Client: The target is a YraN family protein from an unclassified Rhizobium: MTAPSRDRRRAFFRGHVAEHIAAFYLIAKGYRIMAMRYKTRSGEIDIIARKKDLAVFIEVKARASIEDGLNAVTAETQERIRRASDIWISRRPHPVDLGMRYDVLVVRPWRWPAHFISYF
The starting nanobody is: QVQLQESGGGLVQAGGSLRLSCAVSGSSGRVLNNDWYRQAPGKQRELVASLGIDGKTNYADSVKGRFTITRDNAKNTVYLQMNSLKPEDTAVYYCHAVFLGDWGGDGSPVYWGQGTQVTVSS

In silico complex, binder last:
């Protein structure tokens, strides 16, 4: 009996496992999760978190290496996240009172997540 | 402690040139990326140029053909050569880098310079 294709069972890299790992990691660091997979017609954000008066918009990259994860955060991706974050922030009761920060979190198998604070 | 220090900003007439420098000190870690961002008044910060460890470069469409990012490893310095400057290039320019092995007090290996002003008069 051959094992099922490991590529088809790599839900870690194609599914939402990495995003849930990222969310738990952020909660352990004291963040409150405000949204996951927040979608707008202008873009989408993997995780929106909050710590007191700071709104944090997180791009999650599931990759085998940090280099591959960071290389995948393109200028286009950054712009889409910024556009979606503008929409999200505009819908808060007191948007002028919130700071905004843009982070990347690289999730690797068998490794602690790597958190790149204020990446862009 | 890693520190990034920009220099070379200033006032220049449209069509002119400037070279920004970013001196890196205090690093003992492996550099992944060296980048330049800019933020114009009333606008969000944007990526201008990036230089990966493998030597690959990427540029914002608005600066392609006019700006060049380079690194001098012997001087531990990253440069942004800016030619054919336009008033739209007026912004604070920030050096940005990731140093794996130099995780700061916030638990992140991401470092930003304090910025240098570039003003392009028409």
């Amino acid at each position: 009996m051959t094992a099922p294709s490991r590529d088809r069972r790599r839900a870690f890299f194609r599914g939402h496992v990495a995003e849930h790992i990222a969310a738990f990691y952020l909660i352990a660091k004291g963040y409150r999760i405000m949204a996951m997979r927040y979608k707008t017609r202008s873009g989408e954000i993997d995780i929106i978190a909050r710590k007191k008066d700071l709104a944090v918009f997180i791009e999650v990259k599931a990759r085998a290496s940090i280099e591959d994860g960071l290389n995948a955060v393109t200028a286009e991706t950054q712009e889409r996240i910024r556009r979606a974050s503008d929409i999200w922030i505009s819908r808060r009761p007191h948007p002028v009172d919130l700071g905004m920060r843009y982070d990347v979190l690289v999730v690797r198998p068998w490794r602690w997540p790597a958190h790149f604070i204020s990446y862009f | 402690q890693v520190q990034l220090q920009e220099s070379g900003g200033g006032l220049v007439q449209a069509g002119g040139s400037l070279r920004l420098s970013c001196a890196v000190s205090g690093s003992s870690g492996r550099v992944l990326n060296n980048d330049w961002y800019r933020q114009a008044p009333g606008k969000q910060r944007e990526l201008v140029a990036s230089l990966g460890i493998d030597g690959k470069t990427n540029y914002a469409d608005s600066v392609k053909g006019r700006f060049t990012i380079t690194r001098d490893n012997a001087k531990n310095t990253v440069y942004l050569q800016m030619n054919s400057l336009k008033p739209e290039d007026t912004a604070v320019y920030y050096c940005h880098a990731v140093f794996l092995g130099d995780w700061g007090g916030d638990g992140s290996p991401v470092y930003w310079g304090q910025g240098t002003q570039v003003t392009v008069s028409s």
Where does it sit?

Consultant: Numbering each chain sequentially, its CDR1 and CDR2 face the target's helical stretch from I66 to N71, CDR3 lies along F116 to Y119, and framework residues reach A75, Q78 and F120. All structures and binding outcomes here are computed, with no experiment behind them.

Client: What happens with G to A at position 52 and G to D at position 105 of the binder?

Consultant: Predicted affinity is higher, so this mutant becomes the current lead. Neither glycine has a lasting contact. A52 just brushes target N71 and D105 has no partner, so contacts explain little. Replacing glycines may stiffen the loops.

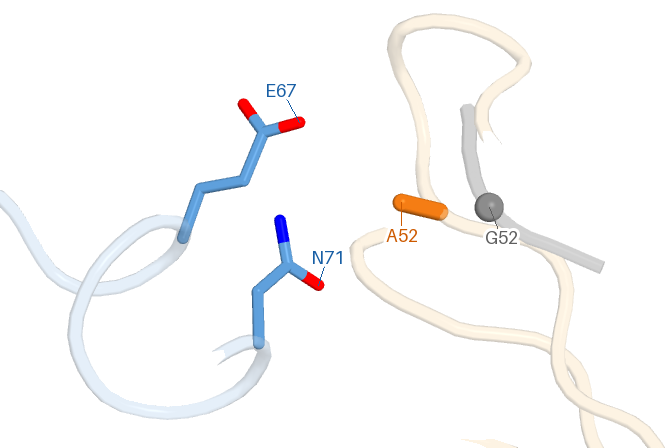
G to A at position 52 beside target E67 and N71, with the old side chain gray, the new orange and target residues blue. These views use one predicted model apiece and draw its polar contacts as dashes; the description keeps to bonds found in a majority of the models.

Client: Next, N to M at position 34, V to A at position 98 and D to T at position 106?

Consultant: Computed binding goes up, and all three are kept. In CDR3, V98 touches target L70, F116 and Y119, whereas A98 touches only F116. Binder L32 now reaches L70 and F116, perhaps because alanine leaves room. Positions 34 and 106 stay marginal to the interface, though either could contribute.

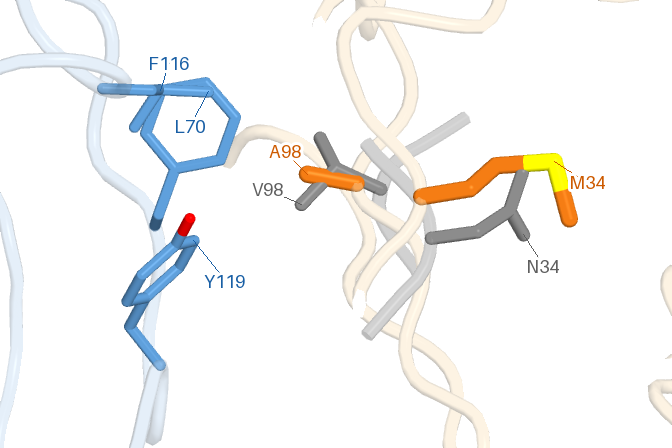
V to A at position 98 and N to M at position 34, with target L70, F116 and Y119.

Client: And A to N at position 52, with A to V at position 98?

Consultant: This is expected to be a weaker binder, so the current lead stands. N52 only grazes target N71. V98 regains target Y119, but binder L32 loses L70 and F116, which supports the idea that valine crowds this spot.

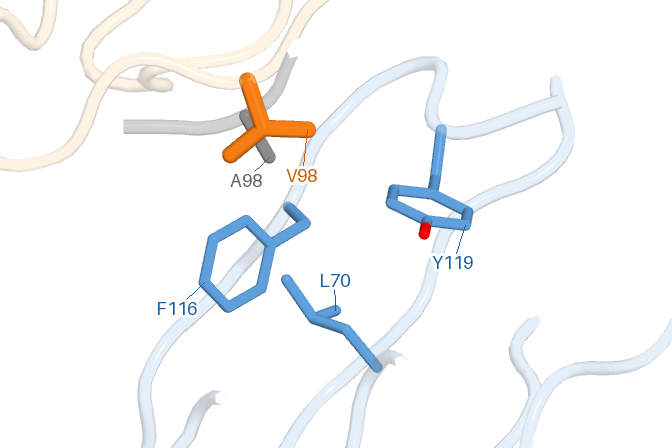
A to V at position 98, with target L70, F116 and Y119.

Client: What about A to V at position 52, I to L at position 53 and N to Q at position 58?

Consultant: Predicted affinity is far lower, and these CDR2 mutations are dropped. V52 meets target N71, but L53 loosens against E67, and the longer Q58 trades a hydrogen bond to N71's backbone for one to A75's. Binder K56 also loses its salt bridge to D68, suggesting a displaced loop.

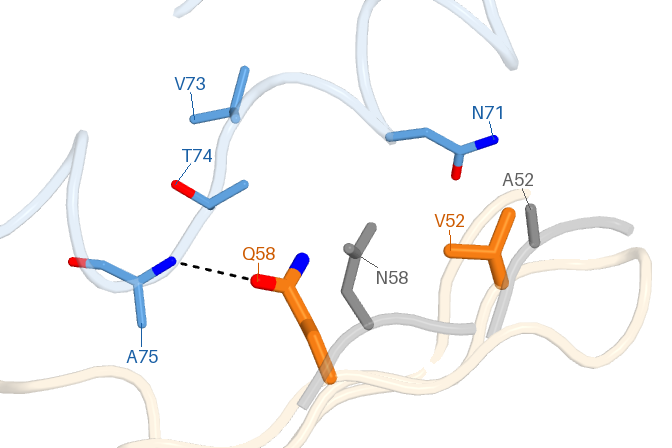
N to Q at position 58 and A to V at position 52, with target N71, V73, T74 and A75.

Client: Suppose we take L to Y at position 100 and G to Q at position 107?

Consultant: Computed binding is essentially unchanged, and neither is kept. The old residues only skim the target. Y100 hydrogen-bonds to target E67 and Q107 rests on I117, but extra contacts need not bring a net gain.

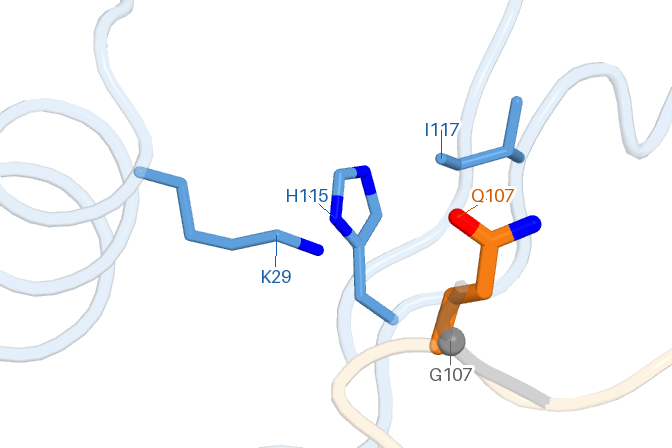
G to Q at position 107, with target K29, H115 and I117.

Client: How about K to D at position 56, H to N at position 96 and A to L at position 98?

Consultant: They are predicted to weaken binding severely and are discarded. No reliable bound arrangement emerges, so only the old contacts offer clues. K56 pairs with target D68, which aspartate would repel. H96 in CDR3 lies against target Y119 and hydrogen-bonds to its backbone, while leucine may overfill position 98.

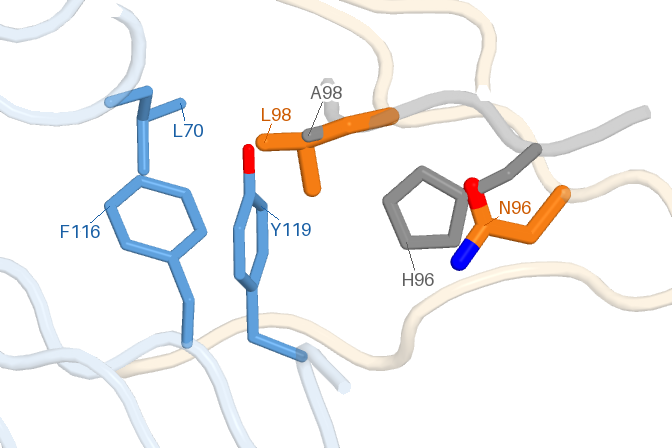
A to L at position 98 and H to N at position 96, with target L70, F116 and Y119.

Client: And H to Y at position 96 with D to Y at position 105?

Consultant: Computed binding goes down sharply, leaving the current lead in place. Again the nanobody cannot be placed with confidence. D105 only brushes target K29, so losing histidine's fit against Y119 seems the likelier cause.

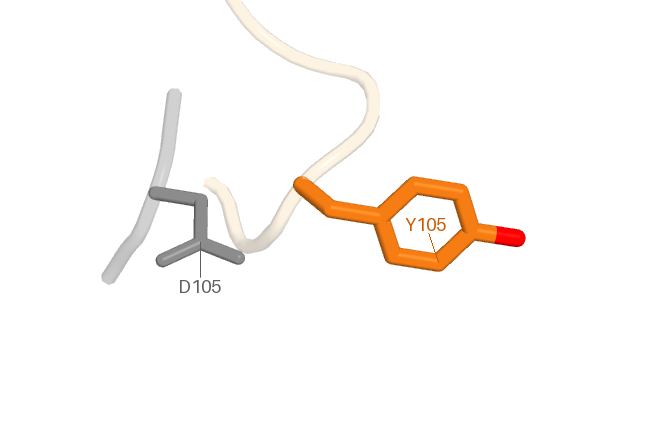
D to Y at position 105, laid onto the earlier design's pose, with no target residue near enough to draw.

Client: What of H to L at position 96 and S to F at position 108?

Consultant: We expect a much weaker binder and keep neither. L96 still touches target Y119 but has no side-chain hydrogen bond to offer. S108, in CDR3, bonds backbone to backbone with target H115. F108 loses that link while spreading over I66, A114 and F116.

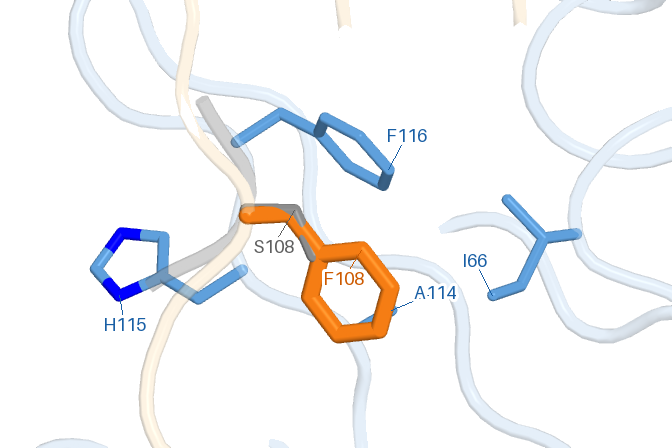
S to F at position 108, with target I66, A114, H115 and F116.

Client: Then N to T at position 58 and S to L at position 108?

Consultant: Predicted affinity falls a long way, so both are set aside. The shorter T58 loses the bond to target N71, and binder K56 parts from D68. L108 keeps the H115 link and F116 contact and adds A114, without making up the loss.

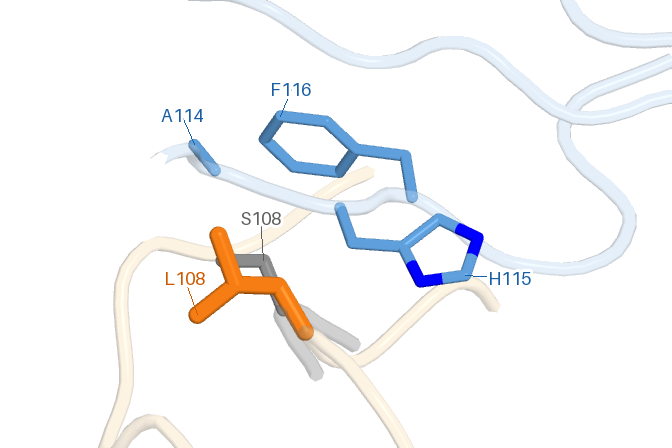
S to L at position 108, with target A114, H115 and F116.

Client: What if S to L at position 108 comes with N to T at position 33?

Consultant: This pair is also predicted to weaken binding greatly, and it is dropped. In CDR1, N33's hydrogen bond to target Y119 gives way to T33 touching L70. L108 retains serine's contacts, so they show no fault, but its presence in both mutants makes bulk there suspect.

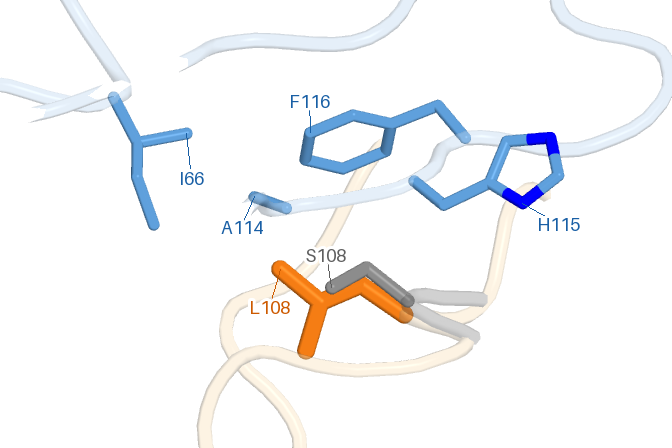
S to L at position 108, with target I66, A114, H115 and F116.

Client: And L to W at position 32, H to L at position 96 and S to F at position 108?

Consultant: Computed binding is far lower, with no dependable complex, and the current lead stays. L32 nestles among target E67, L70 and F116, where tryptophan may not fit. The other mutations already fare poorly together, so W32 cannot be judged separately.

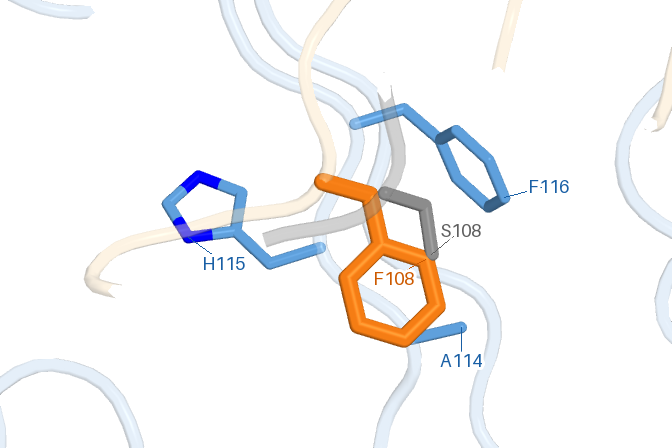
S to F at position 108, with target A114, H115 and F116.

Client: What does I to S at position 53 do alone?

Consultant: It is predicted to strengthen binding and joins the current lead. Isoleucine merely leans on target E67, whereas serine hydrogen-bonds to it. A hydroxyl plausibly suits that carboxylate better than a hydrocarbon does. Binder N58 also gains a bond to N71.

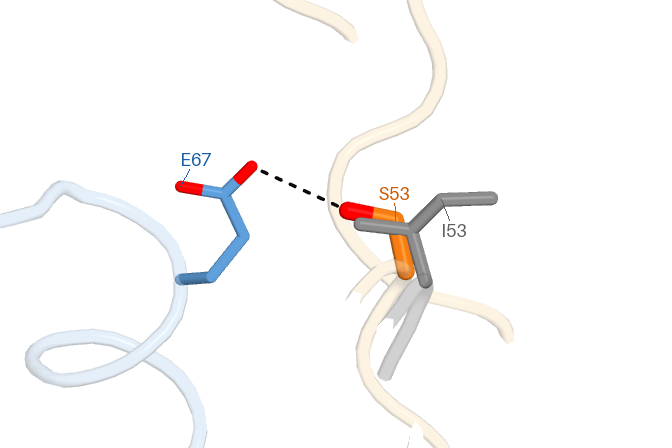
I to S at position 53, with target E67.

Client: And H to W at position 96 alone?

Consultant: Predicted affinity is much lower, so histidine stays. W96 preserves the contact and backbone bond with target Y119, but binder L32 loses I66 and binder N33 loses Y119. The larger ring may disturb its neighbors. With the earlier substitutions, this suggests that both size and hydrogen bonding matter here.

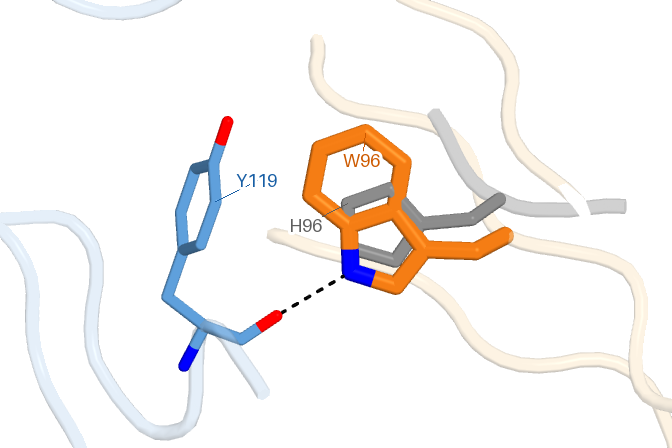
H to W at position 96, with target Y119.

Client: Next, A to V at position 52, K to E at position 56 and V to A at position 110?

Consultant: This mutant is expected to be a far weaker binder and is not kept. V52 presses on target E67 and N71, while E56 gives up the D68 salt bridge and turns to N71. In CDR3, A110 bonds to target I117 through its backbone but loses valine's cover of F116 and Y119. The blame may be shared.

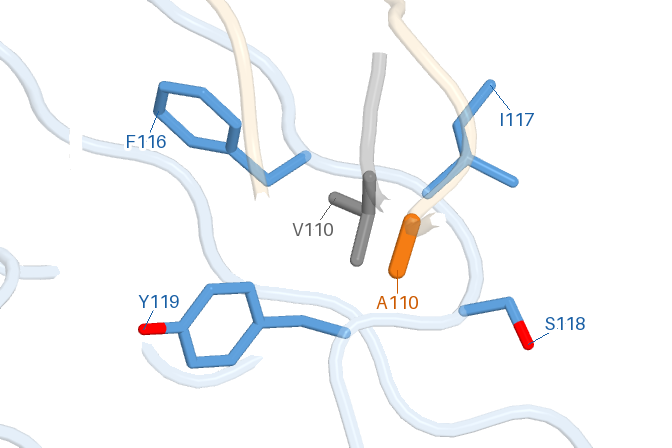
V to A at position 110, with target F116, I117, S118 and Y119.

Client: What about N to I at position 33 and S to G at position 108?

Consultant: Computed binding goes up, giving a new current lead. I33 exchanges the hydrogen bond to target Y119 for contact with L70 and N71, so that bond appears dispensable. G108 loses the H115 link and hardly meets F116, while binder D105 gains a backbone bond to target R108. Better nonpolar packing or a freer CDR3 could be responsible.

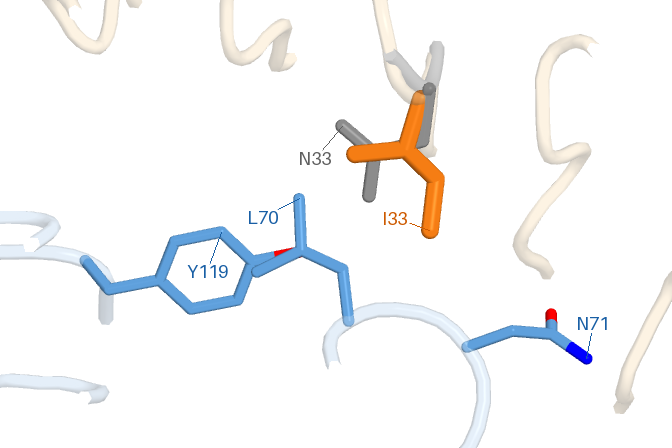
N to I at position 33, with target L70, N71 and Y119.

Client: And R to K at position 30 with L to V at position 32?

Consultant: Predicted affinity stays about level, and the current lead remains. K30 loses arginine's salt bridge to target E67, while V32 keeps leucine's contacts with I66, E67, L70 and F116. That bridge may matter little, unless other shifts offset its loss.

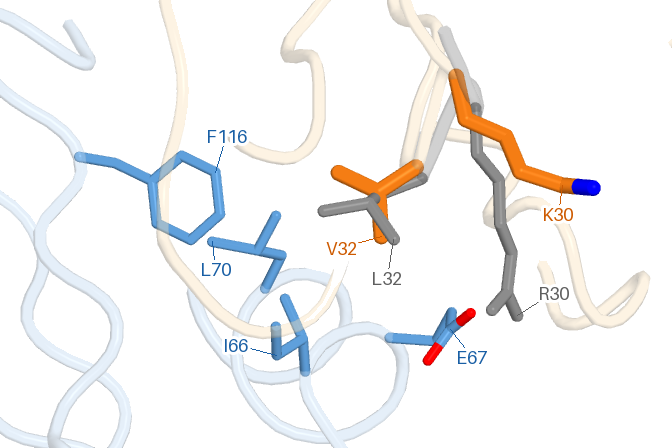
L to V at position 32 and R to K at position 30, with target I66, E67, L70 and F116.

Client: How about T to V at position 57, F to Y at position 99 and V to A at position 110?

Consultant: They are predicted to weaken binding, so none is kept. Positions 57 and 99 only graze target N71 and F116, before and after. A110 again loses F116 and Y119, making it the likeliest cause.

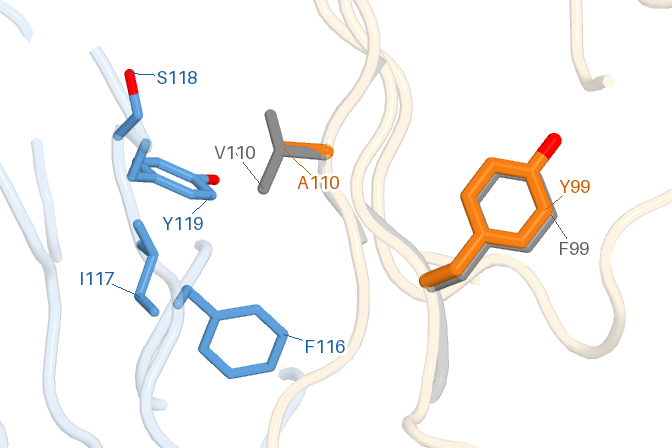
V to A at position 110 and F to Y at position 99, with target F116, I117, S118 and Y119.

Client: Which design comes out best?

Consultant: The current lead, carrying I33, M34, A52, S53, A98, D105, T106 and G108. Its predicted binding is far stronger than the start's, with a confidently modelled interface in which D105 forms salt bridges to target R108 and R111.
Its sequence is: QVQLQESGGGLVQAGGSLRLSCAVSGSSGRVLIMDWYRQAPGKQRELVASLASDGKTNYADSVKGRFTITRDNAKNTVYLQMNSLKPEDTAVYYCHAAFLGDWGDTGGPVYWGQGTQVTVSS

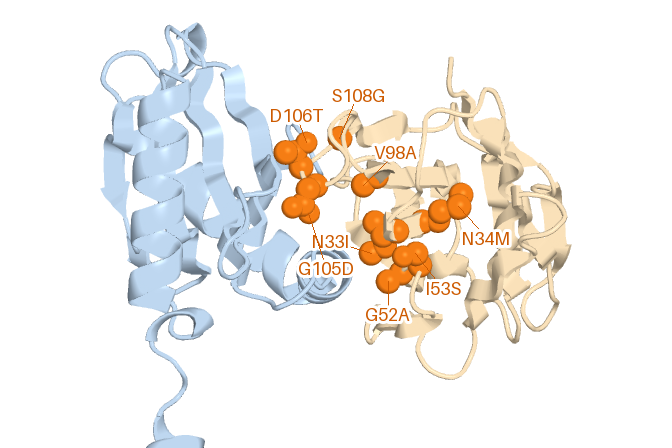
The final complex, with the target pale blue, the binder pale orange and side chains that differ from the start as orange spheres.

Client: So what does this target want from a binder?

Consultant: The predictions favor compact nonpolar side chains over target L70, F116 and Y119: leucine or valine at binder position 32, isoleucine at 33, alanine at 98 and valine at 110, with H96 bonding to Y119's backbone. The target's E67, D68 and N71 suit the polar S53, positive K56 and hydrogen-bonding N58 respectively, while framework Y37 and L47 cover the region around Q78.

They disfavor replacing H96, acids at 56, and side chains larger than alanine at 52 or 98 or than serine at 108. Only the preferences at 53 and 96 rest on single mutations, and the others are inferred from combinations.